The target was the flagellar protein FliS from Thermoleophilia: MHADPRPHVVETARPDELVLLLFGGAVRFGREAVMAFEAGDRDRGLARIARVRAILHELDDKLDRKAGTIGRHLGAIYDYLLRRLDPDSVTAEGTREVISDIETLAETWSVLVERRDAELAEA

The starting binder was a nanobody: QVQLQESGGGLVQPGGSLRLSCAASGDISGGLFSGWYRQSPGKQRELVATIDLNNHTFHVYSVKGRFTISRENAKNAWYLQMNSLKPEDTGVYYCHAILSIVDDSWGQGTQVTVSS

Here is the predicted structure of the unmutated complex.
């Protein structure tokens, strides 16, 4: 981890750090949705799914689709995840699969950011 | 720059199968994503499936259960097994590799036509 937090710029996380925080929030709300669905409380489960979906939309809105193909690629993945979380059909099992996908994306995102930072530092 | 070449496209009847292959000119084992896009006439290129650096796969909803992406790092190659093909799957299929935020490559495309 090579973050360089400056003391006077602590009010705003880096865009890359915000993405990781959003992934983390989506995982947490997703786990709560699974617990609610398994307890038979579909209304509470759907309320948590709505939080996950809002986070995915926020992630999609933050994409820089002009910075190359990675933004378009991530956008397509987010659309896939949103379709998996359709409130009319979502299940605990489907939500678990989405949580696993998001956890994997967070790991890949961390590597992507580390490689970009290394490339820029060498320039 | 890694160069990518698709193969395995062709004409097939509905319900049939095809297997697309993408061969890379260099090492892709550290790549972030290896995937497949498709483009239907008059439409934008869209993601079909991708596999990340940890071998986790993502398939768009319209192909989930019918298409399977896989990768062979030792051969610098990845594949798309396409089963239960529908006319809607017709298009040019491109392999795509993202090695870093600034380094990605596209293949030239291979035609898949699903018609009776």
């Amino acid at each position: 981890m090579h973050a360089d937090p400056r003391p006077h710029v602590v009010e705003t996380a880096r865009p890359d750090e915000l993405v990781l925080l959003l992934f983390g929030g989506a995982v947490r709300f997703g786990r709560e949705a699974v617990m609610a669905f398994e307890a038979g409380d579909r209304d509470r489960g759907l309320a948590r799914i709505a939080r996950v979906r809002a986070i995915l939309h926020e992630l999609d809105d933050k994409l820089d689709r002009k910075a190359g193909t990675i933004g378009r690629h991530l956008g397509a993945i987010y659309d896939y995840l949103l379709r998996r979380l359709d409130p009319d059909s979502v299940t605990a099992e489907g939500t678990r699969e989405v949580i696993s996908d998001i956890e994997t994306l967070a790991e890949t995102w961390s590597v992507l950011v580390e490689r970009r930072d290394a490339e820029l530092a060498e320039a | 720059q890694v160069q990518l070449q698709e193969s395995g496209g062709g004409l097939v009847q509905p319900g049939g199968s095809l297997r697309l292959s993408c061969a890379a000119s260099g090492d892709i084992s550290g790549g972030l994503f290896s995937g497949w896009y498709r483009q239907s006439p008059g439409k934008q290129r869209e993601l079909v499936a991708t596999i990340d650096l940890n071998n986790h796969t993502f398939h768009v909803y319209s192909v989930k259960g019918r298409f399977t992406i896989s990768r062979e790092n030792a051969k610098n190659a990845w594949y798309l097994q396409m089963n239960s093909l529908k006319p809607e799957d017709t298009g040019v299929y491109y392999c795509h590799a993202i090695l870093s935020i600034v380094d990605d490559s596209w293949g030239q495309g291979t035609q898949v036509t699903v018609s009776s």

The site was a helical surface of FliS, where Ile70, His73, Ile77 and Tyr80 lay alongside a stretch running from Glu97 to Arg116. All structures and binding outcomes here were predicted by computer, and none was measured at the bench. Numbering is sequential along each chain, with no antibody scheme. Changed residues always belonged to the nanobody, and the partners they touched to FliS. Each mutant was built on and compared with the best design so far, the parent sequence.

The first mutant changed aspartate 52 to alanine in CDR2 and isoleucine 101 to phenylalanine in CDR3. Asp52 had hydrogen-bonded to the target's Thr108, and Ile101 had rested against Leu112 and Arg116. Computed binding went up, and both changes were kept. Ala52 only grazed the target, while Phe101 held the same partners. A larger ring may have covered them better, or removing a carboxylate may have made the interface easier to bury.

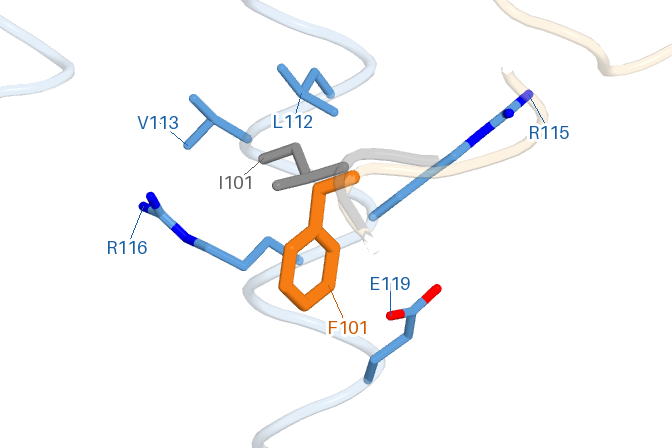
Isoleucine 101 to phenylalanine, with the old side chain gray, the new one orange, and target residues including Leu112 and Arg116 blue. The close-ups each come from a single predicted structure, whose polar contacts are dashed; some don't hold up in repeat predictions, and the text doesn't count them.

Next came leucine 32 to alanine in CDR1, with threonine 57 to alanine in CDR2. Leu32 had touched Thr108, Val111 and Leu112, whereas Thr57 had no lasting partner. The calculation favored the pair, which joined the parent sequence. Ala32 kept only Leu112, but the binder's Phe33 gained Leu105 and its Phe101 gained Trp109 and Val113. The rings may have settled more deeply, though neither change could be credited alone.

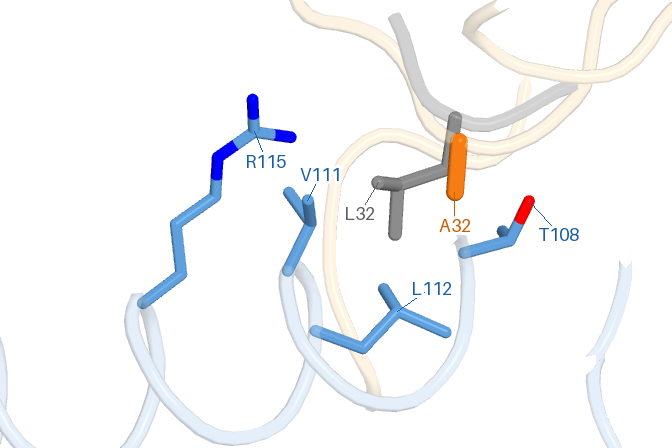
Leucine 32 to alanine, beside target Thr108, Val111 and Leu112.

Alanine 32 to lysine was then combined with phenylalanine 101 to glutamate. Both old residues had touched Leu112, and the ring had also reached Trp109, Val113 and Arg116. This was predicted to destabilize the complex. The nanobody shifted, and although Lys32 formed a salt bridge with Glu119, Glu101 retained only Arg116. The lost hydrophobic packing probably outweighed the new charge pair.

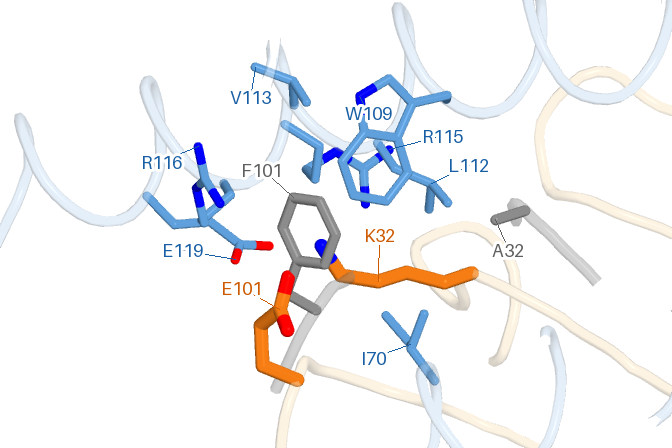
Phenylalanine 101 to glutamate and alanine 32 to lysine, with target Trp109, Leu112, Arg116 and Glu119.

Another mutant carried phenylalanine 33 to proline in CDR1 and leucine 53 to valine in CDR2. Phe33 had nestled among Ile70, His73, Ile77, Leu105 and Thr108, and Leu53 had leaned on Val111. Computed binding fell steeply. The nanobody could no longer be placed reliably, plausibly because proline removed a central ring and constrained the backbone, though the valine may have contributed.

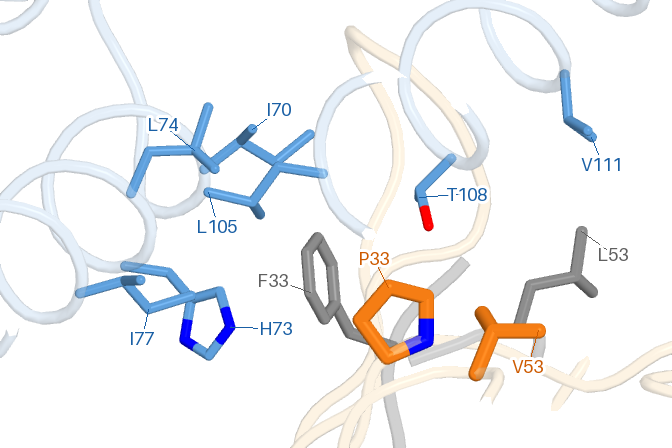
Phenylalanine 33 to proline and leucine 53 to valine, with target His73, Ile77, Leu105 and Val111.

In CDR3, serine 100 to glutamate accompanied aspartate 104 to leucine. The serine had brushed Leu112, and the aspartate had hydrogen-bonded to Thr69. The mutant was far inferior by the score. Glu100 made only glancing contacts, Leu104 lay against Gly68, and the binder's Trp106 also left Thr69. Losing the hold on that threonine was a likely cost.

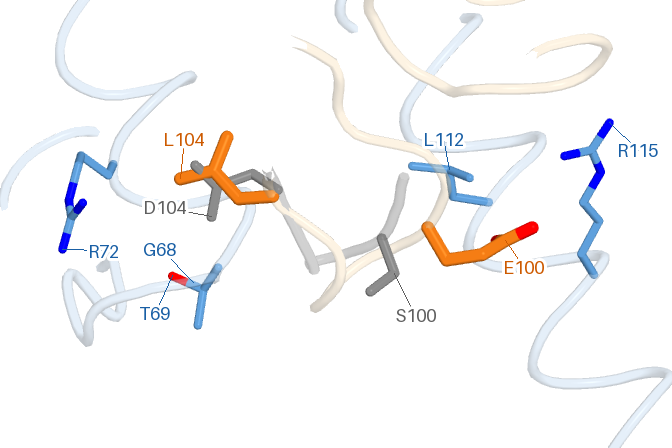
Aspartate 104 to leucine and serine 100 to glutamate near target Gly68, Thr69 and Leu112, with the old binder laid onto the new pose.

In CDR2, asparagine 54 to threonine was paired with phenylalanine 58 to histidine. Asn54 had hydrogen-bonded to the target's Thr104, and Phe58 had covered its Ile77, Asp101, Thr104 and Leu105. The calculation strongly disfavored this pair. Thr54 lost the bond, and His58 touched only Tyr80 and Asp101, suggesting that a polar ring served the hydrophobic patch poorly. Either loss could have mattered.

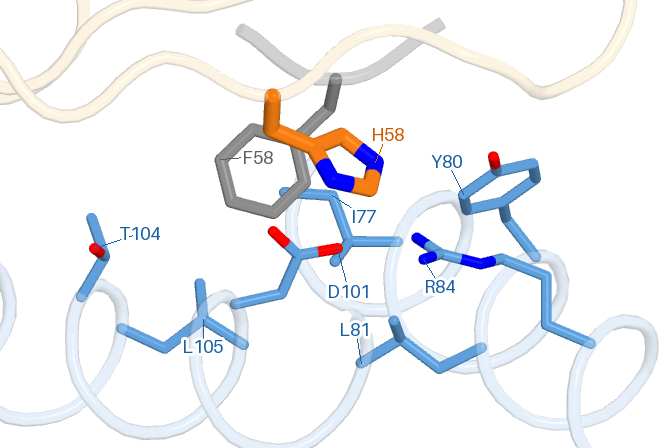
Phenylalanine 58 to histidine, among target Ile77, Tyr80, Asp101 and Leu105.

Phenylalanine 101 to arginine and aspartate 104 to glycine replaced the ring lying on Trp109, Leu112, Val113 and Arg116, along with a side chain bonded to Thr69. Together they were expected to hurt. Arg101 found a salt bridge with Asp16 but sat near the positive Arg116, and Gly104 scarcely reached Thr69. Repulsion and the missing hydrogen bond may both have counted.

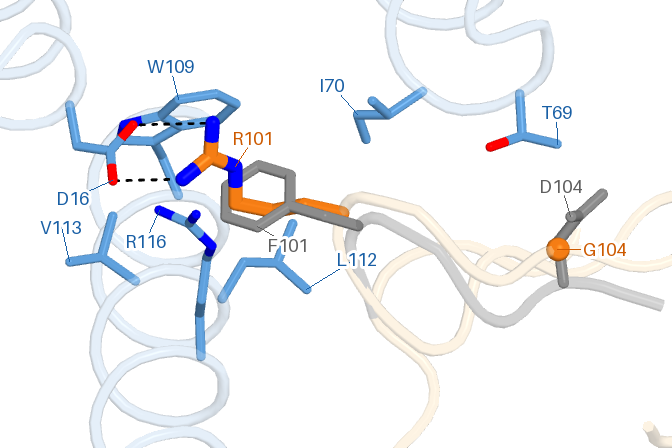
Phenylalanine 101 to arginine and aspartate 104 to glycine, with target Asp16, Thr69 and Arg116.

Phenylalanine 58 to isoleucine was tried alone, where the ring had met the target's Ile77, Asp101, Thr104 and Leu105. It was predicted to stabilize the complex and was carried forward. Ile58 fitted against Ile77, Tyr80 and Asp101, while new hydrogen bonds linked the binder's His59 backbone to Tyr80 and its Asn54 to Glu107. A branched hydrophobic group apparently let CDR2 sit better.

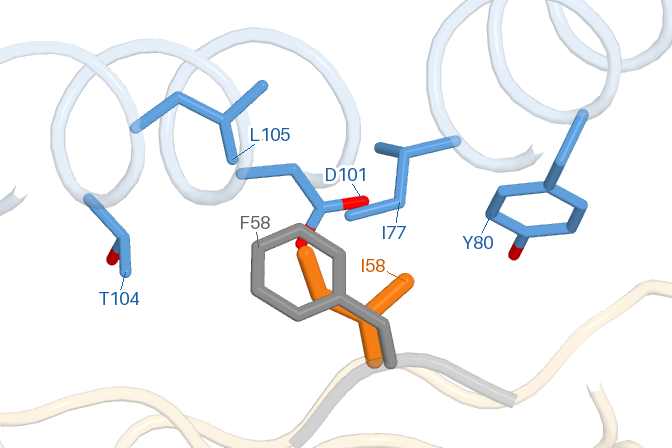
Phenylalanine 58 to isoleucine, with target Ile77, Tyr80 and Asp101.

Then came asparagine 55 to glycine in CDR2, with leucine 99 to arginine in CDR3. Asn55 had no regular partner, and Leu99 had just skimmed Leu112. Computed binding was essentially level, so the parent sequence stayed. Arg99 only brushed Leu112 and Arg115, and Gly55 remained unengaged, so both probably lay too peripherally to matter here.

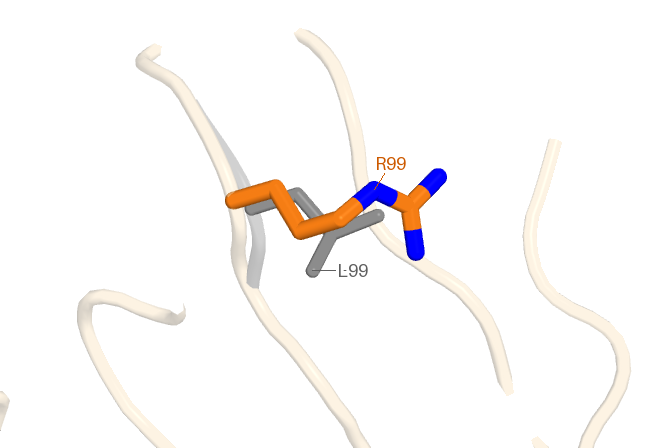
Leucine 99 to arginine, with no target residue near enough to draw.

Asparagine 55 to glycine was also made by itself, again replacing a residue without a stable contact. The calculation had no preference, and the change was dropped. As in the previous mutant, the binder's Asn54 lost its hydrogen bond to the target's Thr104, seemingly at little cost.

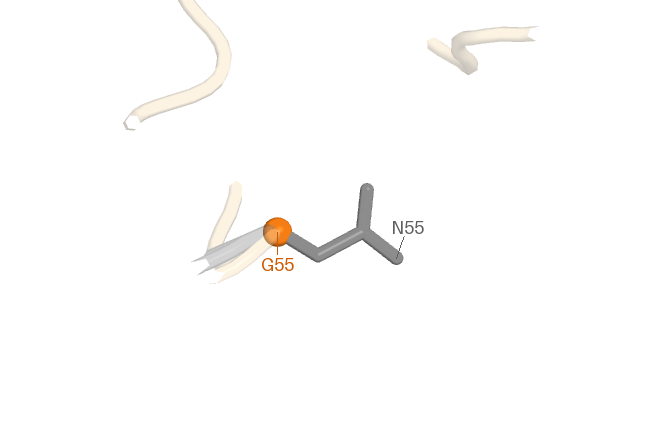
Asparagine 55 to glycine, with no target residue within drawing range.

Phenylalanine 33 to asparagine came with isoleucine 58 to asparagine. In this parent sequence, Phe33 had touched His73, Leu74, Leu105 and Thr108, and Ile58 had touched Ile77, Tyr80 and Asp101. The pair was predicted to destabilize the complex severely. Both asparagines made hydrogen bonds, but the hydrophobic partners were abandoned, and the binder's Leu47 and Thr50 lost interactions with His73. Small amides seemed a poor substitute for buried nonpolar surface.

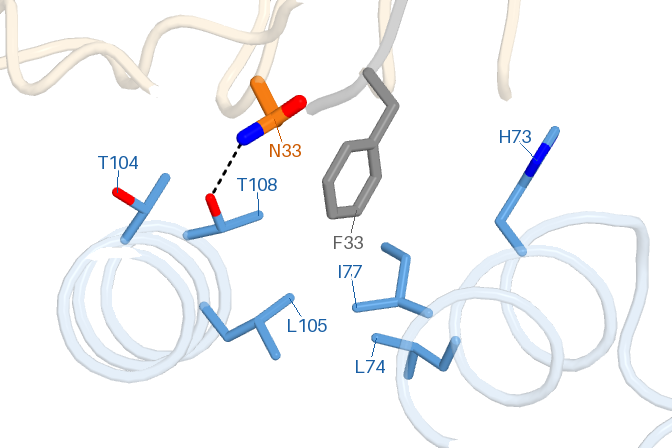
Phenylalanine 33 to asparagine, among target His73, Leu74, Leu105 and Thr108.

Isoleucine 58 to valine shortened the side chain resting on Ile77, Tyr80 and Asp101 by one carbon. Computed binding went down. Val58 kept the latter two but no longer reached Ile77, which suggested that this position needed length as well as hydrophobicity.

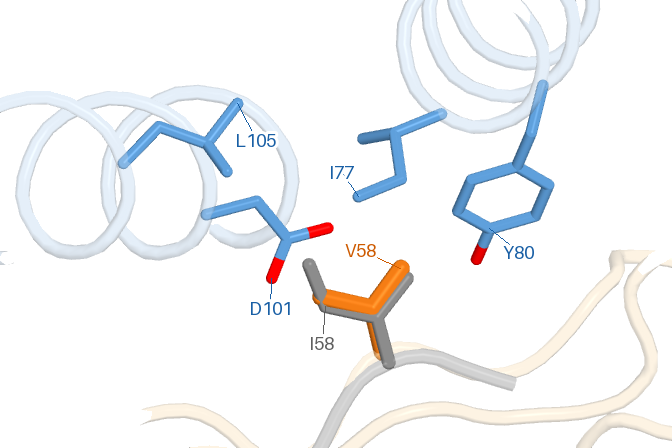
Isoleucine 58 to valine, with target Ile77, Tyr80 and Asp101.

Leucine 53 to glutamate put a charge where the binder had leaned on Val111. It was expected neither to help nor to hurt, and was not kept. Glu53 hardly met Val111, while the binder's Leu99 gained a backbone hydrogen bond to Arg115. The packing was perhaps dispensable, or else compensated.

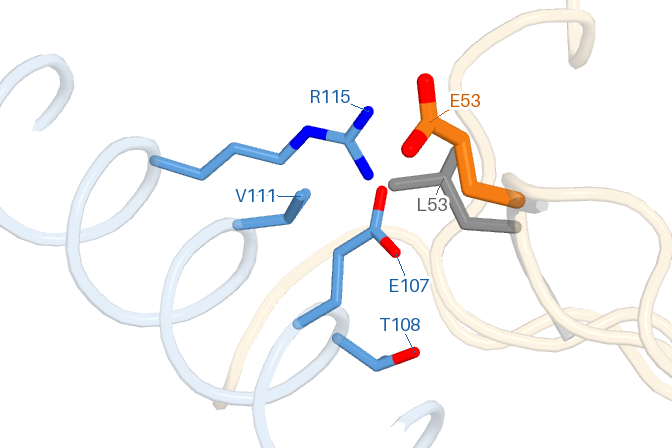
Leucine 53 to glutamate, near target Glu107, Val111 and Arg115.

Histidine 56 to tyrosine altered a CDR2 residue that had lain against the target's Ser100 and Thr104 and hydrogen-bonded to its Asp101. The calculation heavily disfavored it. Tyr56 kept all those interactions, so the contacts did not explain the result.

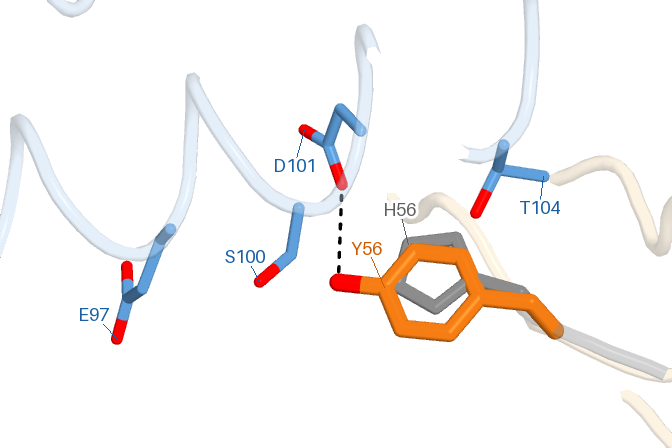
Histidine 56 to tyrosine, with target Ser100, Asp101 and Thr104.

Glycine 31 to asparagine in CDR1 was combined with leucine 99 to arginine. The old residues had lightly touched Arg115 and Leu112, respectively. This mutant was superior by the score and became the parent sequence. Asn31 had no persistent contact, but Arg99 made a backbone hydrogen bond to Arg115. Since the arginine had brought no gain alongside Gly55, the asparagine or the combination may have adjusted the loops.

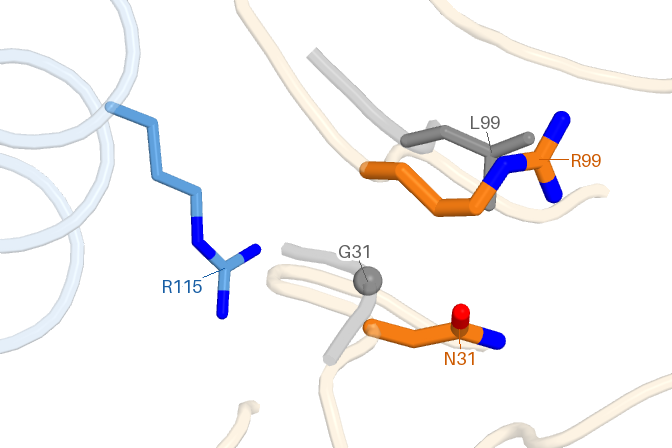
Leucine 99 to arginine and glycine 31 to asparagine, with target Arg115.

Alanine 32 to arginine was joined by serine 100 to alanine. Ala32 had sat against Leu112, which the serine only grazed. Computed binding dropped sharply. Arg32 spread over Thr108, Val111 and Leu112, and the binder's Gly30 and Arg99 both lost their backbone hydrogen bonds to Arg115. A bulky positive group may have displaced that target arginine, although its effect was not isolated.

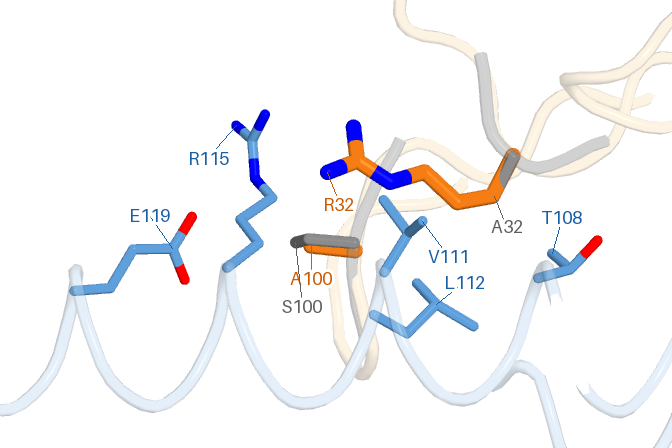
Alanine 32 to arginine and serine 100 to alanine, near target Val111, Leu112 and Arg115.

Alanine 32 to leucine restored the original residue at the contact with Leu112. The score rated it about equal, and alanine stayed. Leu32 added Val111 and Arg115 while sparing the backbone bonds. Leucine thus appeared acceptable here, a caution against attributing the earlier gain to its removal alone.

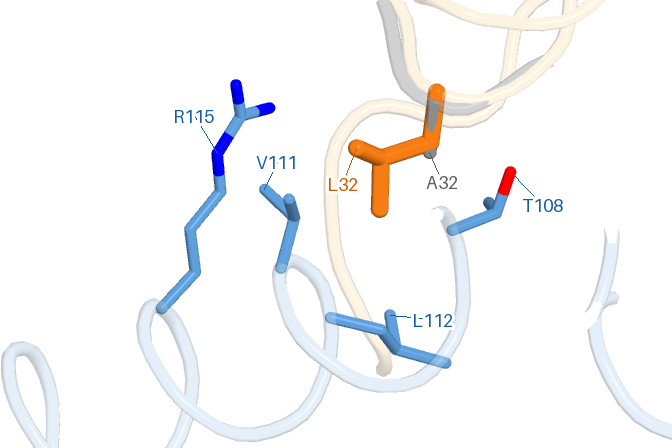
Alanine 32 to leucine, beside target Val111, Leu112 and Arg115.

Alanine 32 to tyrosine was tested with threonine 50 to asparagine in CDR2. Ala32 had touched Leu112, and Thr50 had hydrogen-bonded to His73. These changes were expected to hurt. Asn50 preserved its bond, and Tyr32 made one to Arg115, but the backbone bonds from the binder's Gly30 and Arg99 disappeared again. Their loss was a plausible cause, though Asn50 could not be excluded.

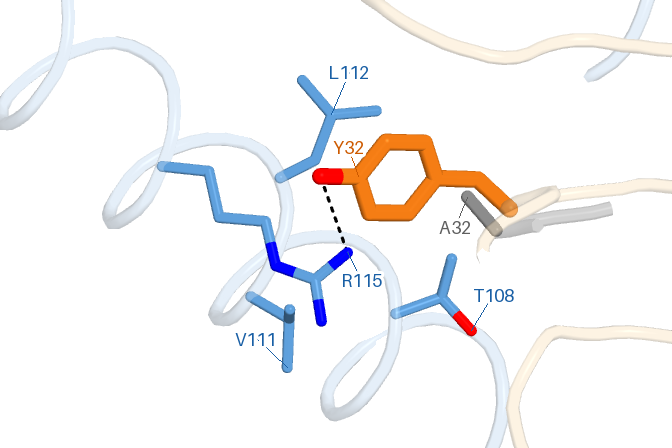
Alanine 32 to tyrosine, beside target Thr108, Leu112 and Arg115.

The best design overall carried Asn31, Ala32, Ala52, Ala57, Ile58, Arg99 and Phe101. Its computed binding was far above that of the starting nanobody, and its interface was predicted with confidence.

Its sequence was: QVQLQESGGGLVQPGGSLRLSCAASGDISGNAFSGWYRQSPGKQRELVATIALNNHAIHVYSVKGRFTISRENAKNAWYLQMNSLKPEDTGVYYCHAIRSFVDDSWGQGTQVTVSS

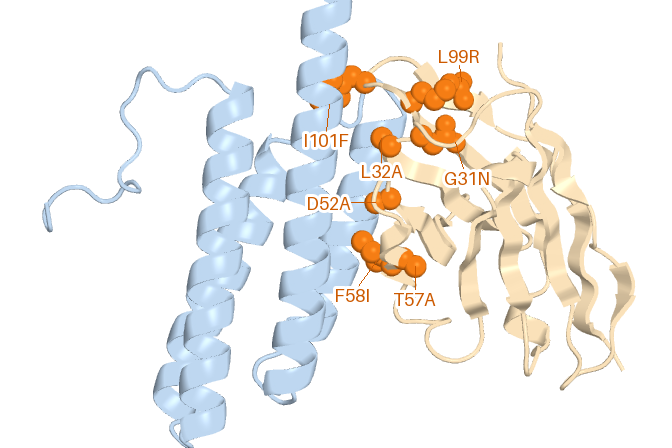
The whole final complex, with FliS pale blue, the nanobody pale orange, and side chains that differ from the start as orange spheres.

Against FliS, the predictions favored a binder with three hydrophobic anchors: phenylalanine at 33 among the target's Ile70, Leu74 and Leu105, isoleucine at 58 reaching Ile77 and Tyr80, and phenylalanine at 101 against Trp109, Leu112 and Val113. Around these, the favored designs kept hydrogen bonds from the binder's Tyr37 and Thr50 to His73, from its His56 to the target's Asp101, and from its Asp104 to Thr69, along with backbone bonds to Arg115.

The calculation accepted alanine or leucine at binder position 32 and tolerated glutamate at 53 and glycine at 55. It disfavored valine at 58 and tyrosine at 56. On the evidence of paired changes, it also disfavored polar or charged anchors, replacing Asp104, and large residues at 32 that came at the expense of the backbone bonds to the target's Arg115.